The target was a bacterial pentapeptide repeat-containing protein, with this sequence: MSLIDASSLTLMLAAHDDWMKSQGARGQLLTMTGCAVAGGDFRRAILDSVDFSKTDLKDCDFSEARLNTCRFTDARLNGCTLTGAELVDAMFNRSRVTGCVIGAANLRGSFWLKAELTGLDLSQALMDGAQFDGCTFNDIVWPATLPGMLRLHDCRGDLP

The starting design was a 77-residue minibinder: MSDAEREHRYFLRLIRLLEKHARRFLRGADRDAAQRLIDEAGEVAAEFERLSPAEQEEAAREMRARRDEIFDFLDRQ

This is the structural model for those sequences.
């Protein structure tokens, strides 16, 4: 697992921005696969479709980031902040999401196959069309009214 | 709406996501492989509304298996 420090992260994010603006002519598409980041600053980053699979993210700040269609397959998110993040159609398959600040994160259409969710307040999350299949929930605060297209199948633990 | 009908809608959405991903990020053999998955998934999904409820439940199981294949493909990218 490759640890990424703050200066490296800053350079990687800048290279990714160049890649997006130049349609691949400059910079480099960000890939975080197999990396570890502690205290990373991703605030307001434009990271749609970025691969965070198998990434260890501890105490990272994704506030207001655009993370639509990102892959968090086999990732660990511990103590991260997702307030205002856009995570439409993001894939959290086999992820472990623990103690994160969710707030009003936009999780519409997200995929959660065999994920483990612990210590999360989901009461303000936007979860229309989200699919939880085979998940384990521990210490969860659920919305008072569940979204109409939310799917919970073969899940266990702290269910709504 | 039945669970099978929900699965069909989710599956159609996943097919569209794979189409967008392939168009934007994939080239050559990887794009061809994605297109094969898209075409095969589309065949499974196409008859859904004409199926009996029992047949729809069986189709839903197949769509979940295909969903897993699509996720495995994306995980390798």
């Amino acid at each position: 697992m490759s640890l990424i420090d703050a200066s490296s992260l800053t350079l990687m994010l800048a290279a990714h921005d160049d890649w997006m603006k130049s349609q691949g002519a400059r910079g480099q598409l960000l890939t975080m696969t197999g990396c570890a980041v502690a205290g990373g600053d991703f605030r307001r980053a434009i990271l749609d479709s970025v691969d965070f699979s198998k990434t260890d993210l501890k105490d990272c700040d994704f506030s207001e980031a655009r993370l639509n269609t990102c892959r968090f397959t086999d990732a660990r998110l511990n103590g991260c902040t997702l307030t205002g993040a856009e995570l439409v159609d993001a894939m959290f398959n086999r992820s472990r999401v623990t103690g994160c600040v969710i707030g009003a994160a936009n999780l519409r259409g997200s995929f959660w196959l065999k994920a483990e969710l612990t210590g999360l307040d989901l009461s303000q999350a936007l979860m229309d069309g989200a699919q939880f299949d085979g998940c384990t929930f521990n210490d969860i605060v659920w919305p008072a009214t569940l979204p109409g297209m939310l799917r919970l199948h073969d899940c266990r633990g702290d269910l709504p | 709406m039945s669970d099978a009908e929900r699965e069909h809608r989710y599956f159609l959405r996943l097919i569209r996501l794979l189409e967008k991903h392939a168009r934007r990020f994939l080239r050559g053999a990887d794009r061809d492989a994605a297109q094969r998955l898209i075409d095969e998934a589309g065949e499974v999904a196409a008859e859904f509304e004409r199926l009996s409820p029992a047949e729809q439940e069986e189709a839903a199981r197949e769509m979940r298996a295909r969903r897993d294949e699509i996720f495995d493909f994306l995980d390798r990218q």

The site spanned the target's strands and neighbouring loops. It had a hydrophobic patch of Met91, Phe111 and Leu113, with Asp89, Arg94, Asp133 and Arg151 supplying charges nearby. The binder met it with its first and third helices. All structures and outcomes here came from computation, and none from experiment.

## Positions 68 and 74

We began with aspartate 68 to leucine and leucine 74 to phenylalanine, a variant probably indistinguishable from the running best. Leu68 rested more fully against the target's Leu113, and Phe74 kept the contact with its Met91. Several first-helix contacts disappeared, perhaps offsetting the added packing. Neither swap was kept.

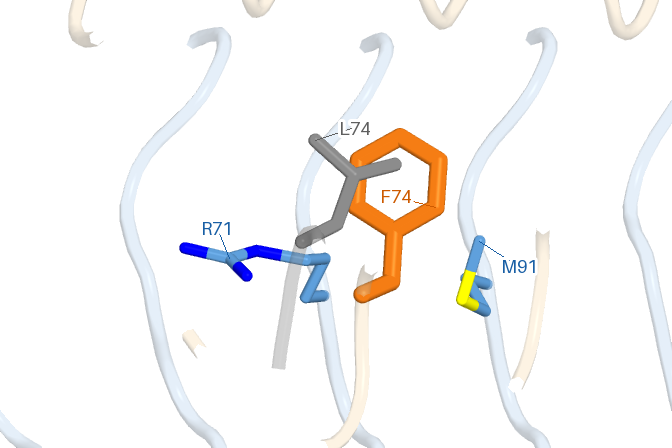
Leucine 74 to phenylalanine near Arg71 and Met91, with the old side chain gray, the new one orange and target residues blue. Here and below, any dashes link polar atoms that lie close in one sampled model; a bond that most other predictions lack is treated as absent in the text.

## Position 77

For glutamine 77 to tyrosine, the prediction was essentially no change in affinity. The binder's last residue had no steady partner, and the ring only grazed the target's Arg71, so the glutamine stayed.

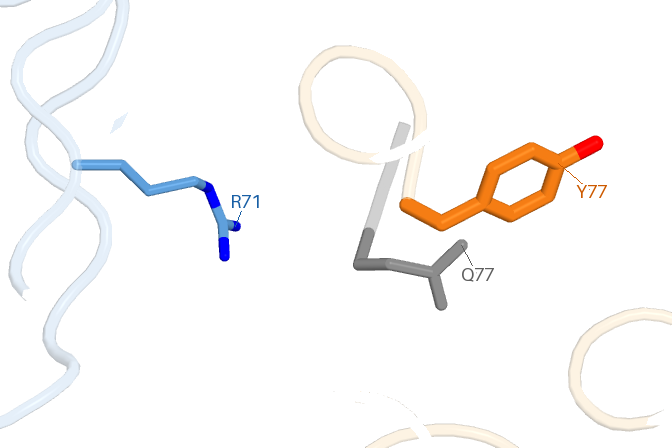
Glutamine 77 to tyrosine, with target Arg71.

## Positions 7, 71 and 74

Computationally, a binder carrying glutamate 7 to alanine, phenylalanine 71 to tyrosine and leucine 74 to glycine bound far less favorably than the running best. No reliable complex emerged. The swaps removed a salt bridge to the target's Arg151, added a hydroxyl to the ring lying on its hydrophobic patch, and deleted a side chain touching its Met91. Any could have hurt.

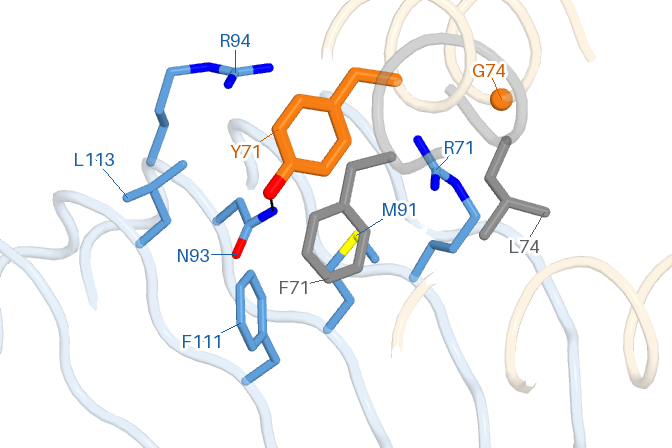
Phenylalanine 71 to tyrosine and leucine 74 to glycine, near target Met91, Phe111 and Leu113.

## Positions 25 and 67

With phenylalanine 25 to threonine and arginine 67 to asparagine, predicted affinity was compromised, and the binder's placement became uncertain. Phe25 had lain against the target's Trp19, Leu29 and Ser49, while Arg67 had bonded to its Gln131 and Asp133. Both replacements were shorter, and asparagine could not form a salt bridge.

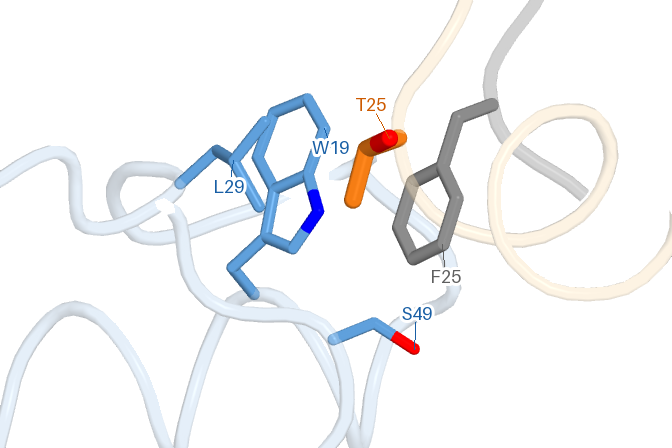
Phenylalanine 25 to threonine, with target Trp19, Leu29 and Ser49.

## Positions 7 and 17

Glutamate 7 to phenylalanine with leucine 17 to isoleucine was probably tighter than the running best, and replaced it. Phe7 lay against the target's Arg151, whose flat charged group can suit an aromatic ring, and the binder's Asp3 took over the salt bridge. Ile17 added the target's Met91 to its contacts with Asp89 and Phe111. Either swap might have supplied the gain.

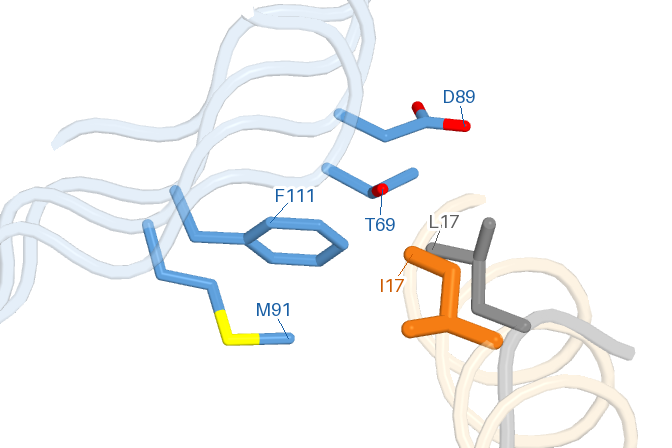
Leucine 17 to isoleucine, with target Asp89, Met91 and Phe111.

## Positions 3 and 10

Next came aspartate 3 to alanine and tyrosine 10 to glutamate, with a large predicted loss of affinity. The model could not place this variant reliably. Alanine gave up Asp3's bonds to the target's Arg151 and His153. Glutamate put a charge where a ring had rested against its Gln131, possibly at a cost in shedding water.

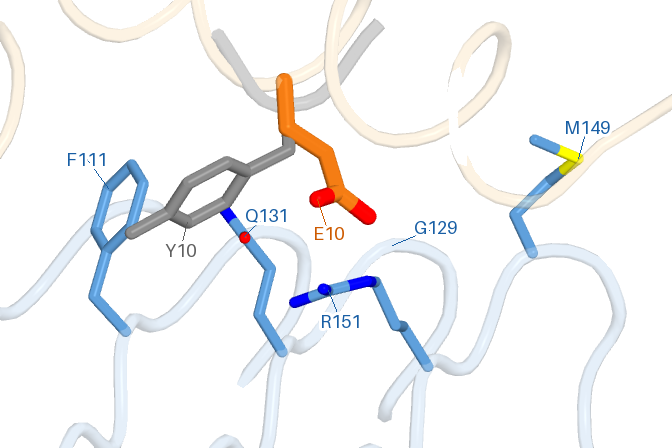
Tyrosine 10 to glutamate, with target Phe111, Gln131, Met149 and Arg151.

## Positions 17, 25 and 67

In the model, isoleucine 17 to threonine, phenylalanine 25 to proline and arginine 67 to methionine together bound much less well, with no dependable arrangement. Threonine brought polarity toward the target's Met91 and Phe111, proline risked disrupting the binder's first helix, and methionine could not pair with the target's Asp133. Their costs could not be separated.

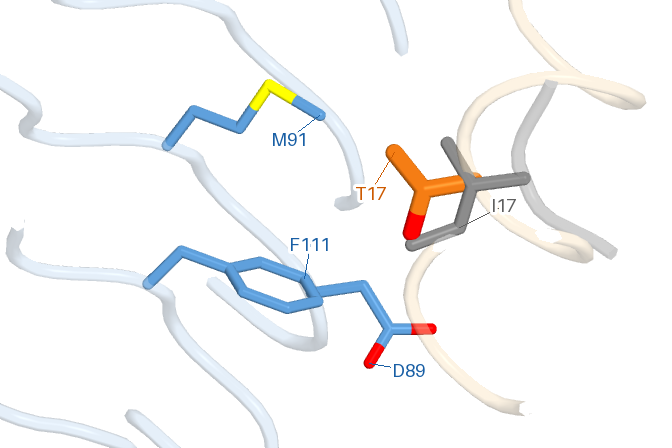
Isoleucine 17 to threonine, with target Asp89, Met91 and Phe111.

## Positions 63 and 67

Methionine 63 to tyrosine with arginine 67 to lysine severely compromised predicted affinity and left the complex unresolved. Lysine kept the charge but lacked arginine's forked tip, which may have mattered for engaging the target's Asp133. Met63 had no steady target contact, though a ring there could have disturbed the binder itself.

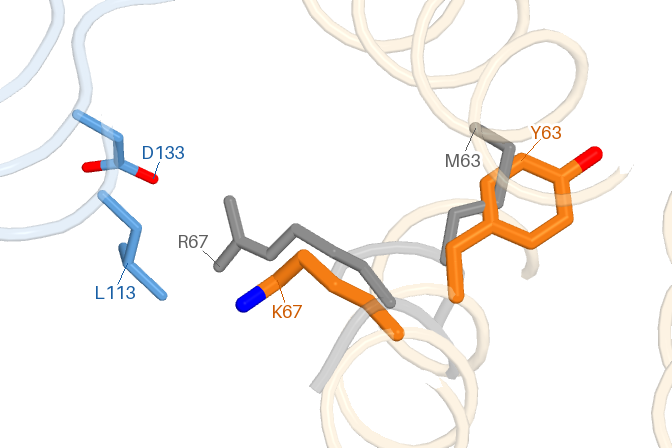
Arginine 67 to lysine and methionine 63 to tyrosine, with target Leu113 and Asp133.

## Positions 3 and 25

Aspartate 3 to glutamine with phenylalanine 25 to leucine was probably far looser than the running best. No trustworthy structure resulted. Neutral glutamine could not preserve the salt bridge to the target's Arg151, and leucine offered its Leu29 and Ser49 less surface than the ring had.

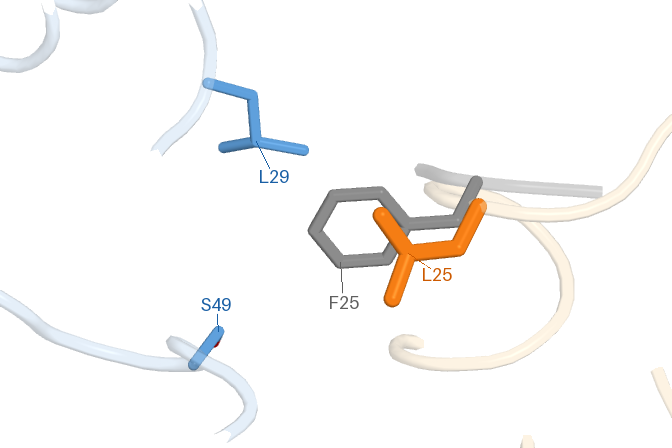
Phenylalanine 25 to leucine, laid onto the earlier design's pose beside target Leu29 and Ser49.

## Position 75

For aspartate 75 to tryptophan, the predicted outcome was a large loss of affinity, with the binding mode left in doubt. This swap came alone, so the position clearly mattered to the model. Asp75 had paired with the target's Arg94. The likely trouble was the missing charge, the added bulk, or both.

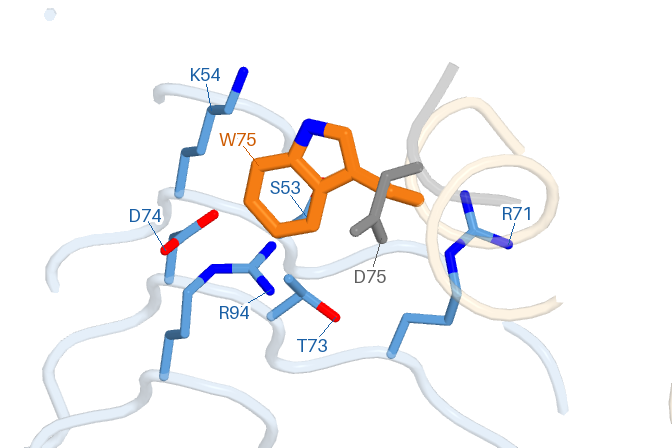
Aspartate 75 to tryptophan, laid onto the earlier design's pose near target Arg71, Thr73 and Arg94.

## Positions 17, 24 and 74

Computationally, isoleucine 17 to valine, arginine 24 to histidine and leucine 74 to tyrosine bound unfavorably compared with the running best. Val17 no longer reached the target's Met91 or Phe111, and Tyr74 left Met91 to brush its Arg71. His24 settled against its Ser49, but new contacts apparently did not repay the thinner cover over the hydrophobic patch.

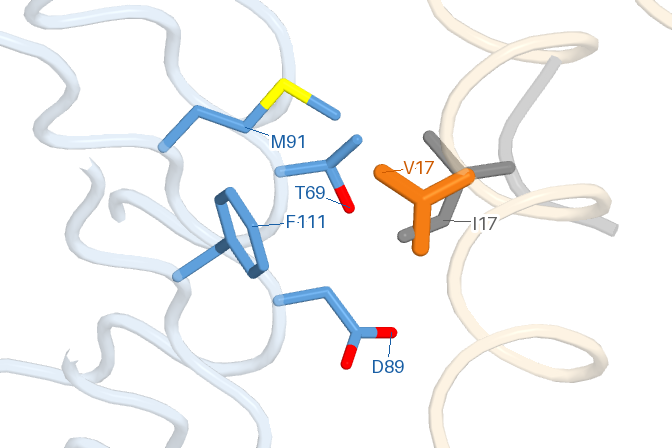
Isoleucine 17 to valine, with target Asp89, Met91 and Phe111.

## Positions 1 and 14

With methionine 1 to tryptophan and leucine 14 to glutamine, expected affinity fell. Gln14 still touched the target's Phe111 and added a hydrogen bond to its Gln131. However, Trp1 lost the contact with the target's Met149, and the binder's Arg6 and Phe7 came away from Arg151. That loosening near the start of the first helix may have been responsible.

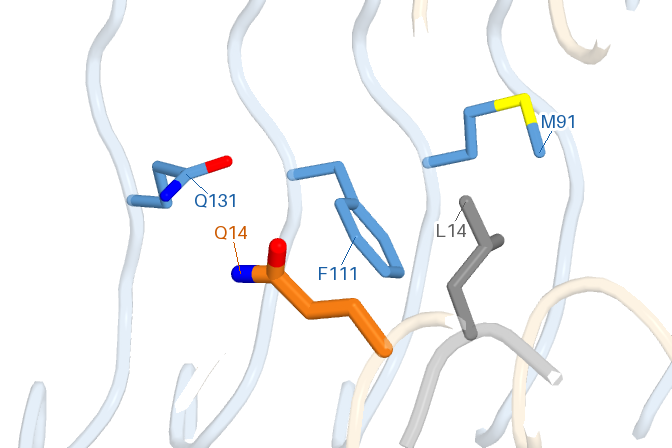
Leucine 14 to glutamine, with target Met91, Phe111 and Gln131.

## Positions 5 and 10

Glutamate 5 to aspartate with tyrosine 10 to leucine was probably tighter, and became the running best. Position 5 had no steady target contact either way. Tyr10 had rested on the target's Gln131, whereas Leu10 also reached Gly129, Met149 and Arg151 and made a backbone hydrogen bond to Gln131. That suggested a closer fit for the smaller side chain, though it was not tested alone.

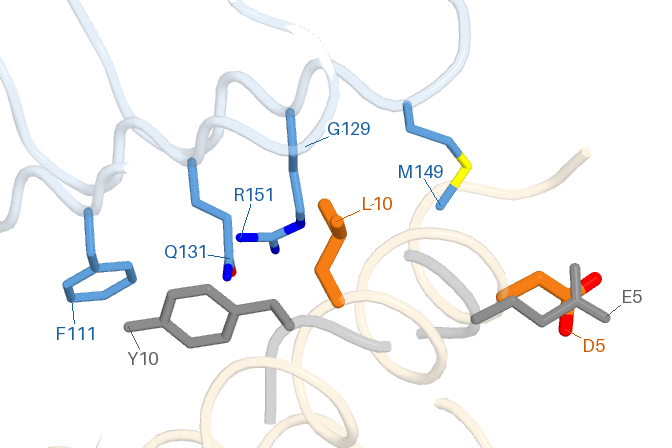
Tyrosine 10 to leucine and glutamate 5 to aspartate, with target Gly129, Gln131, Met149 and Arg151.

## Positions 13, 18 and 25

For arginine 13 to tyrosine, leucine 18 to phenylalanine and phenylalanine 25 to tyrosine, the prediction was a steep loss of affinity, without a convincing complex. Tyr13 gave up the salt bridge to the target's Asp89. Phe18 added bulk beside its Met91, and Tyr25 added a hydroxyl to a ring that had been touching its Asp51.

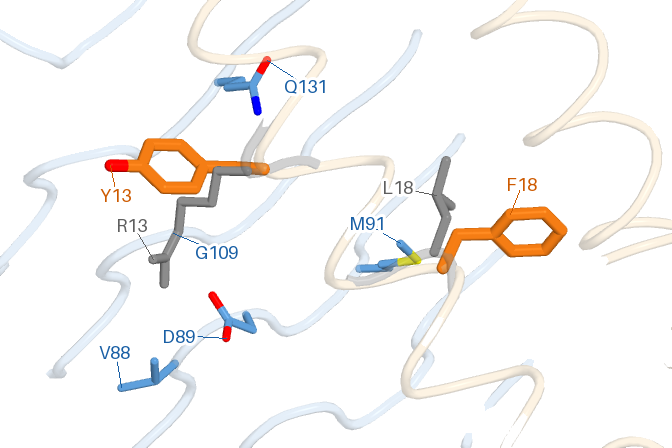
Arginine 13 to tyrosine and leucine 18 to phenylalanine, laid onto the earlier design's pose near target Asp89, Met91 and Gly109.

## Positions 10 and 74

In the model, leucine 10 to glutamate with leucine 74 to phenylalanine bound less favorably than the running best. Glu10 still touched the target's Gln131 and Arg151, but formed no salt bridge and lost Gly129 and Met149. Phe74 made a backbone hydrogen bond to its Arg71. Since Phe74 had been tolerated earlier, glutamate was the likelier liability.

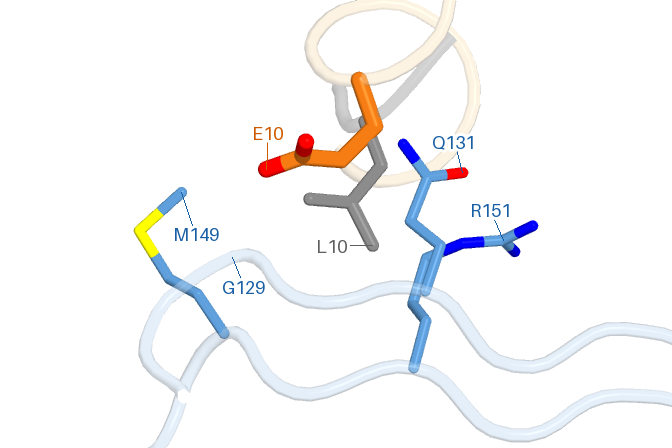
Leucine 10 to glutamate, with target Gly129, Gln131, Met149 and Arg151.

## Positions 14, 24 and 64

Leucine 14 to glutamate, arginine 24 to aspartate and arginine 64 to glutamine left predicted affinity roughly unaltered. Glu14 hydrogen-bonded to the target's Gln131 and Asp24 to its Ser49. Gln64 exchanged a like-charge encounter with its Arg151 for hydrogen bonds to Arg151 and Asp133. But the binder's Asp3 lost its salt bridge, so gains and losses may have cancelled. None was kept.

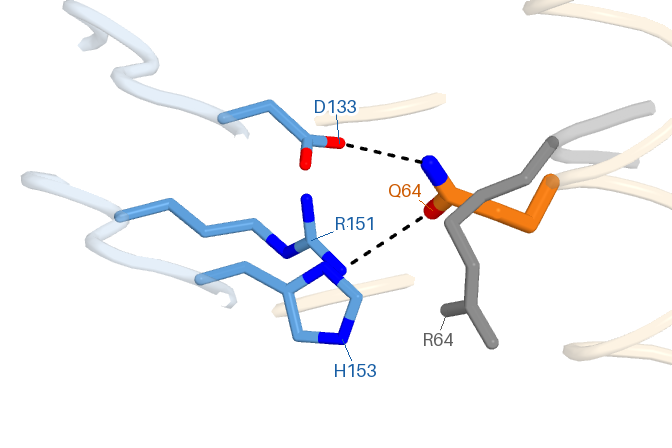
Arginine 64 to glutamine, with target Asp133, Arg151 and His153.

## Position 10

Leucine 10 to methionine, on its own, was probably tighter and became the running best. Met10 kept the target's Gln131 and reached its Phe111, while giving up Gly129, Met149 and Arg151. The flexible side chain may have settled more comfortably, but the contacts alone did not explain the gain.

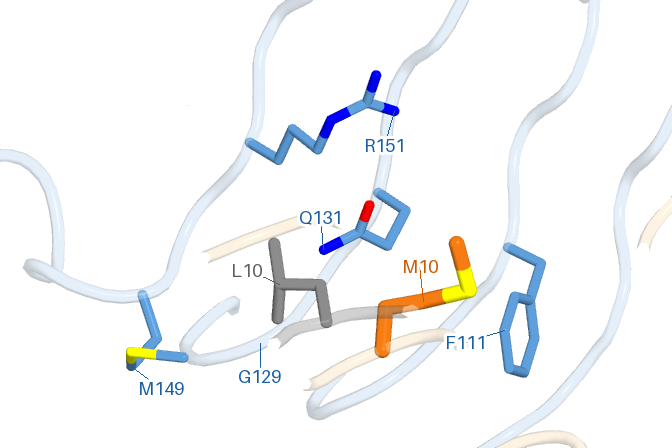
Leucine 10 to methionine, with target Phe111, Gln131, Met149 and Arg151.

## Positions 13 and 17

Arginine 13 to lysine with isoleucine 17 to arginine brought a large predicted loss of affinity and no reliable placement. Arg13 had paired with the target's Asp89 and bonded to the backbone of Gly109 and Gly129, a network lysine would struggle to reproduce. Arg17 also put a charge where a hydrophobic side chain had met the target's Phe111.

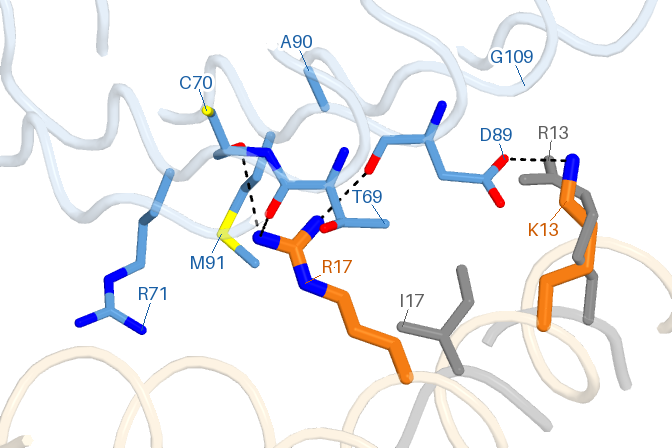
Isoleucine 17 to arginine and arginine 13 to lysine, with target Asp89, Met91 and Gly109.

## Positions 6, 10 and 17

Computationally, arginine 6 to isoleucine, methionine 10 to alanine and isoleucine 17 to leucine bound more favorably than the running best, and all were kept. Ile6 traded hydrogen bonds with the target's backbone for packing against Met149, and stayed beside Arg151 without bringing a like charge. Ala10 retained only the target's Gln131, while Leu17 preserved contacts with Asp89 and Phe111. No single swap could be credited.

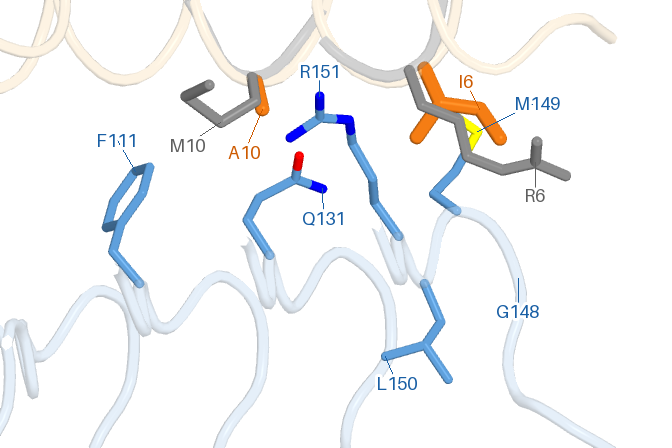
Arginine 6 to isoleucine and methionine 10 to alanine, with target Phe111, Gln131, Met149 and Arg151.

## What the predictions favored

That variant was the overall best: MSDADIFHRAFLRLIRLLEKHARRFLRGADRDAAQRLIDEAGEVAAEFERLSPAEQEEAAREMRARRDEIFDFLDRQ

It differed from the start at Asp5, Ile6, Phe7 and Ala10. Its modelled interface was confident, and its predicted binding was far better.

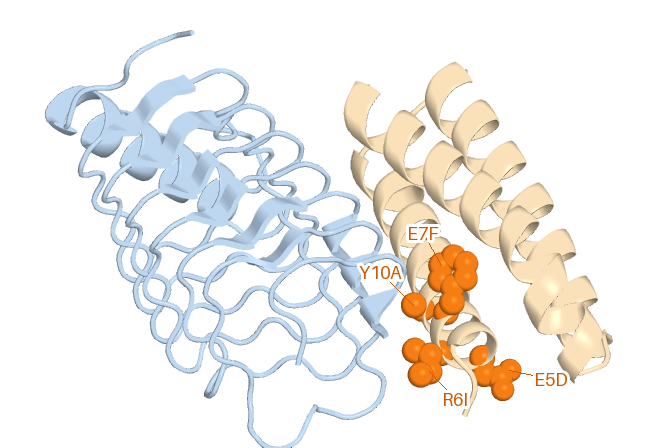
The final complex, with the target pale blue, the binder pale orange and side chains that differ from the start as orange spheres.

The predictions favored hydrophobic cover for the target's Met91 and Phe111, supplied by the binder's Leu14, Leu17, Phe71 and Leu74, with leucine or isoleucine suiting position 17. They also favored nonpolar residues at binder positions 6 and 7, beside the target's Met149 and Arg151, and a nonpolar one at position 10, where even alanine served.

Around this packing, they favored four charge pairs: binder Asp3 with target Arg151, Arg13 with Asp89, Arg67 with Asp133, and Asp75 with Arg94. Every variant that replaced one of these binder residues, or Phe25 beside the target's Ser49, fared worse, although only position 75 was tested alone.

The predictions argued against tryptophan at 75 and, less directly, against glutamate at 10, smaller or polar residues at 17, and lysine in place of either paired arginine. Extra hydrogen bonds brought no predicted gain when the first helix lost contacts with the target's Met149 and Arg151.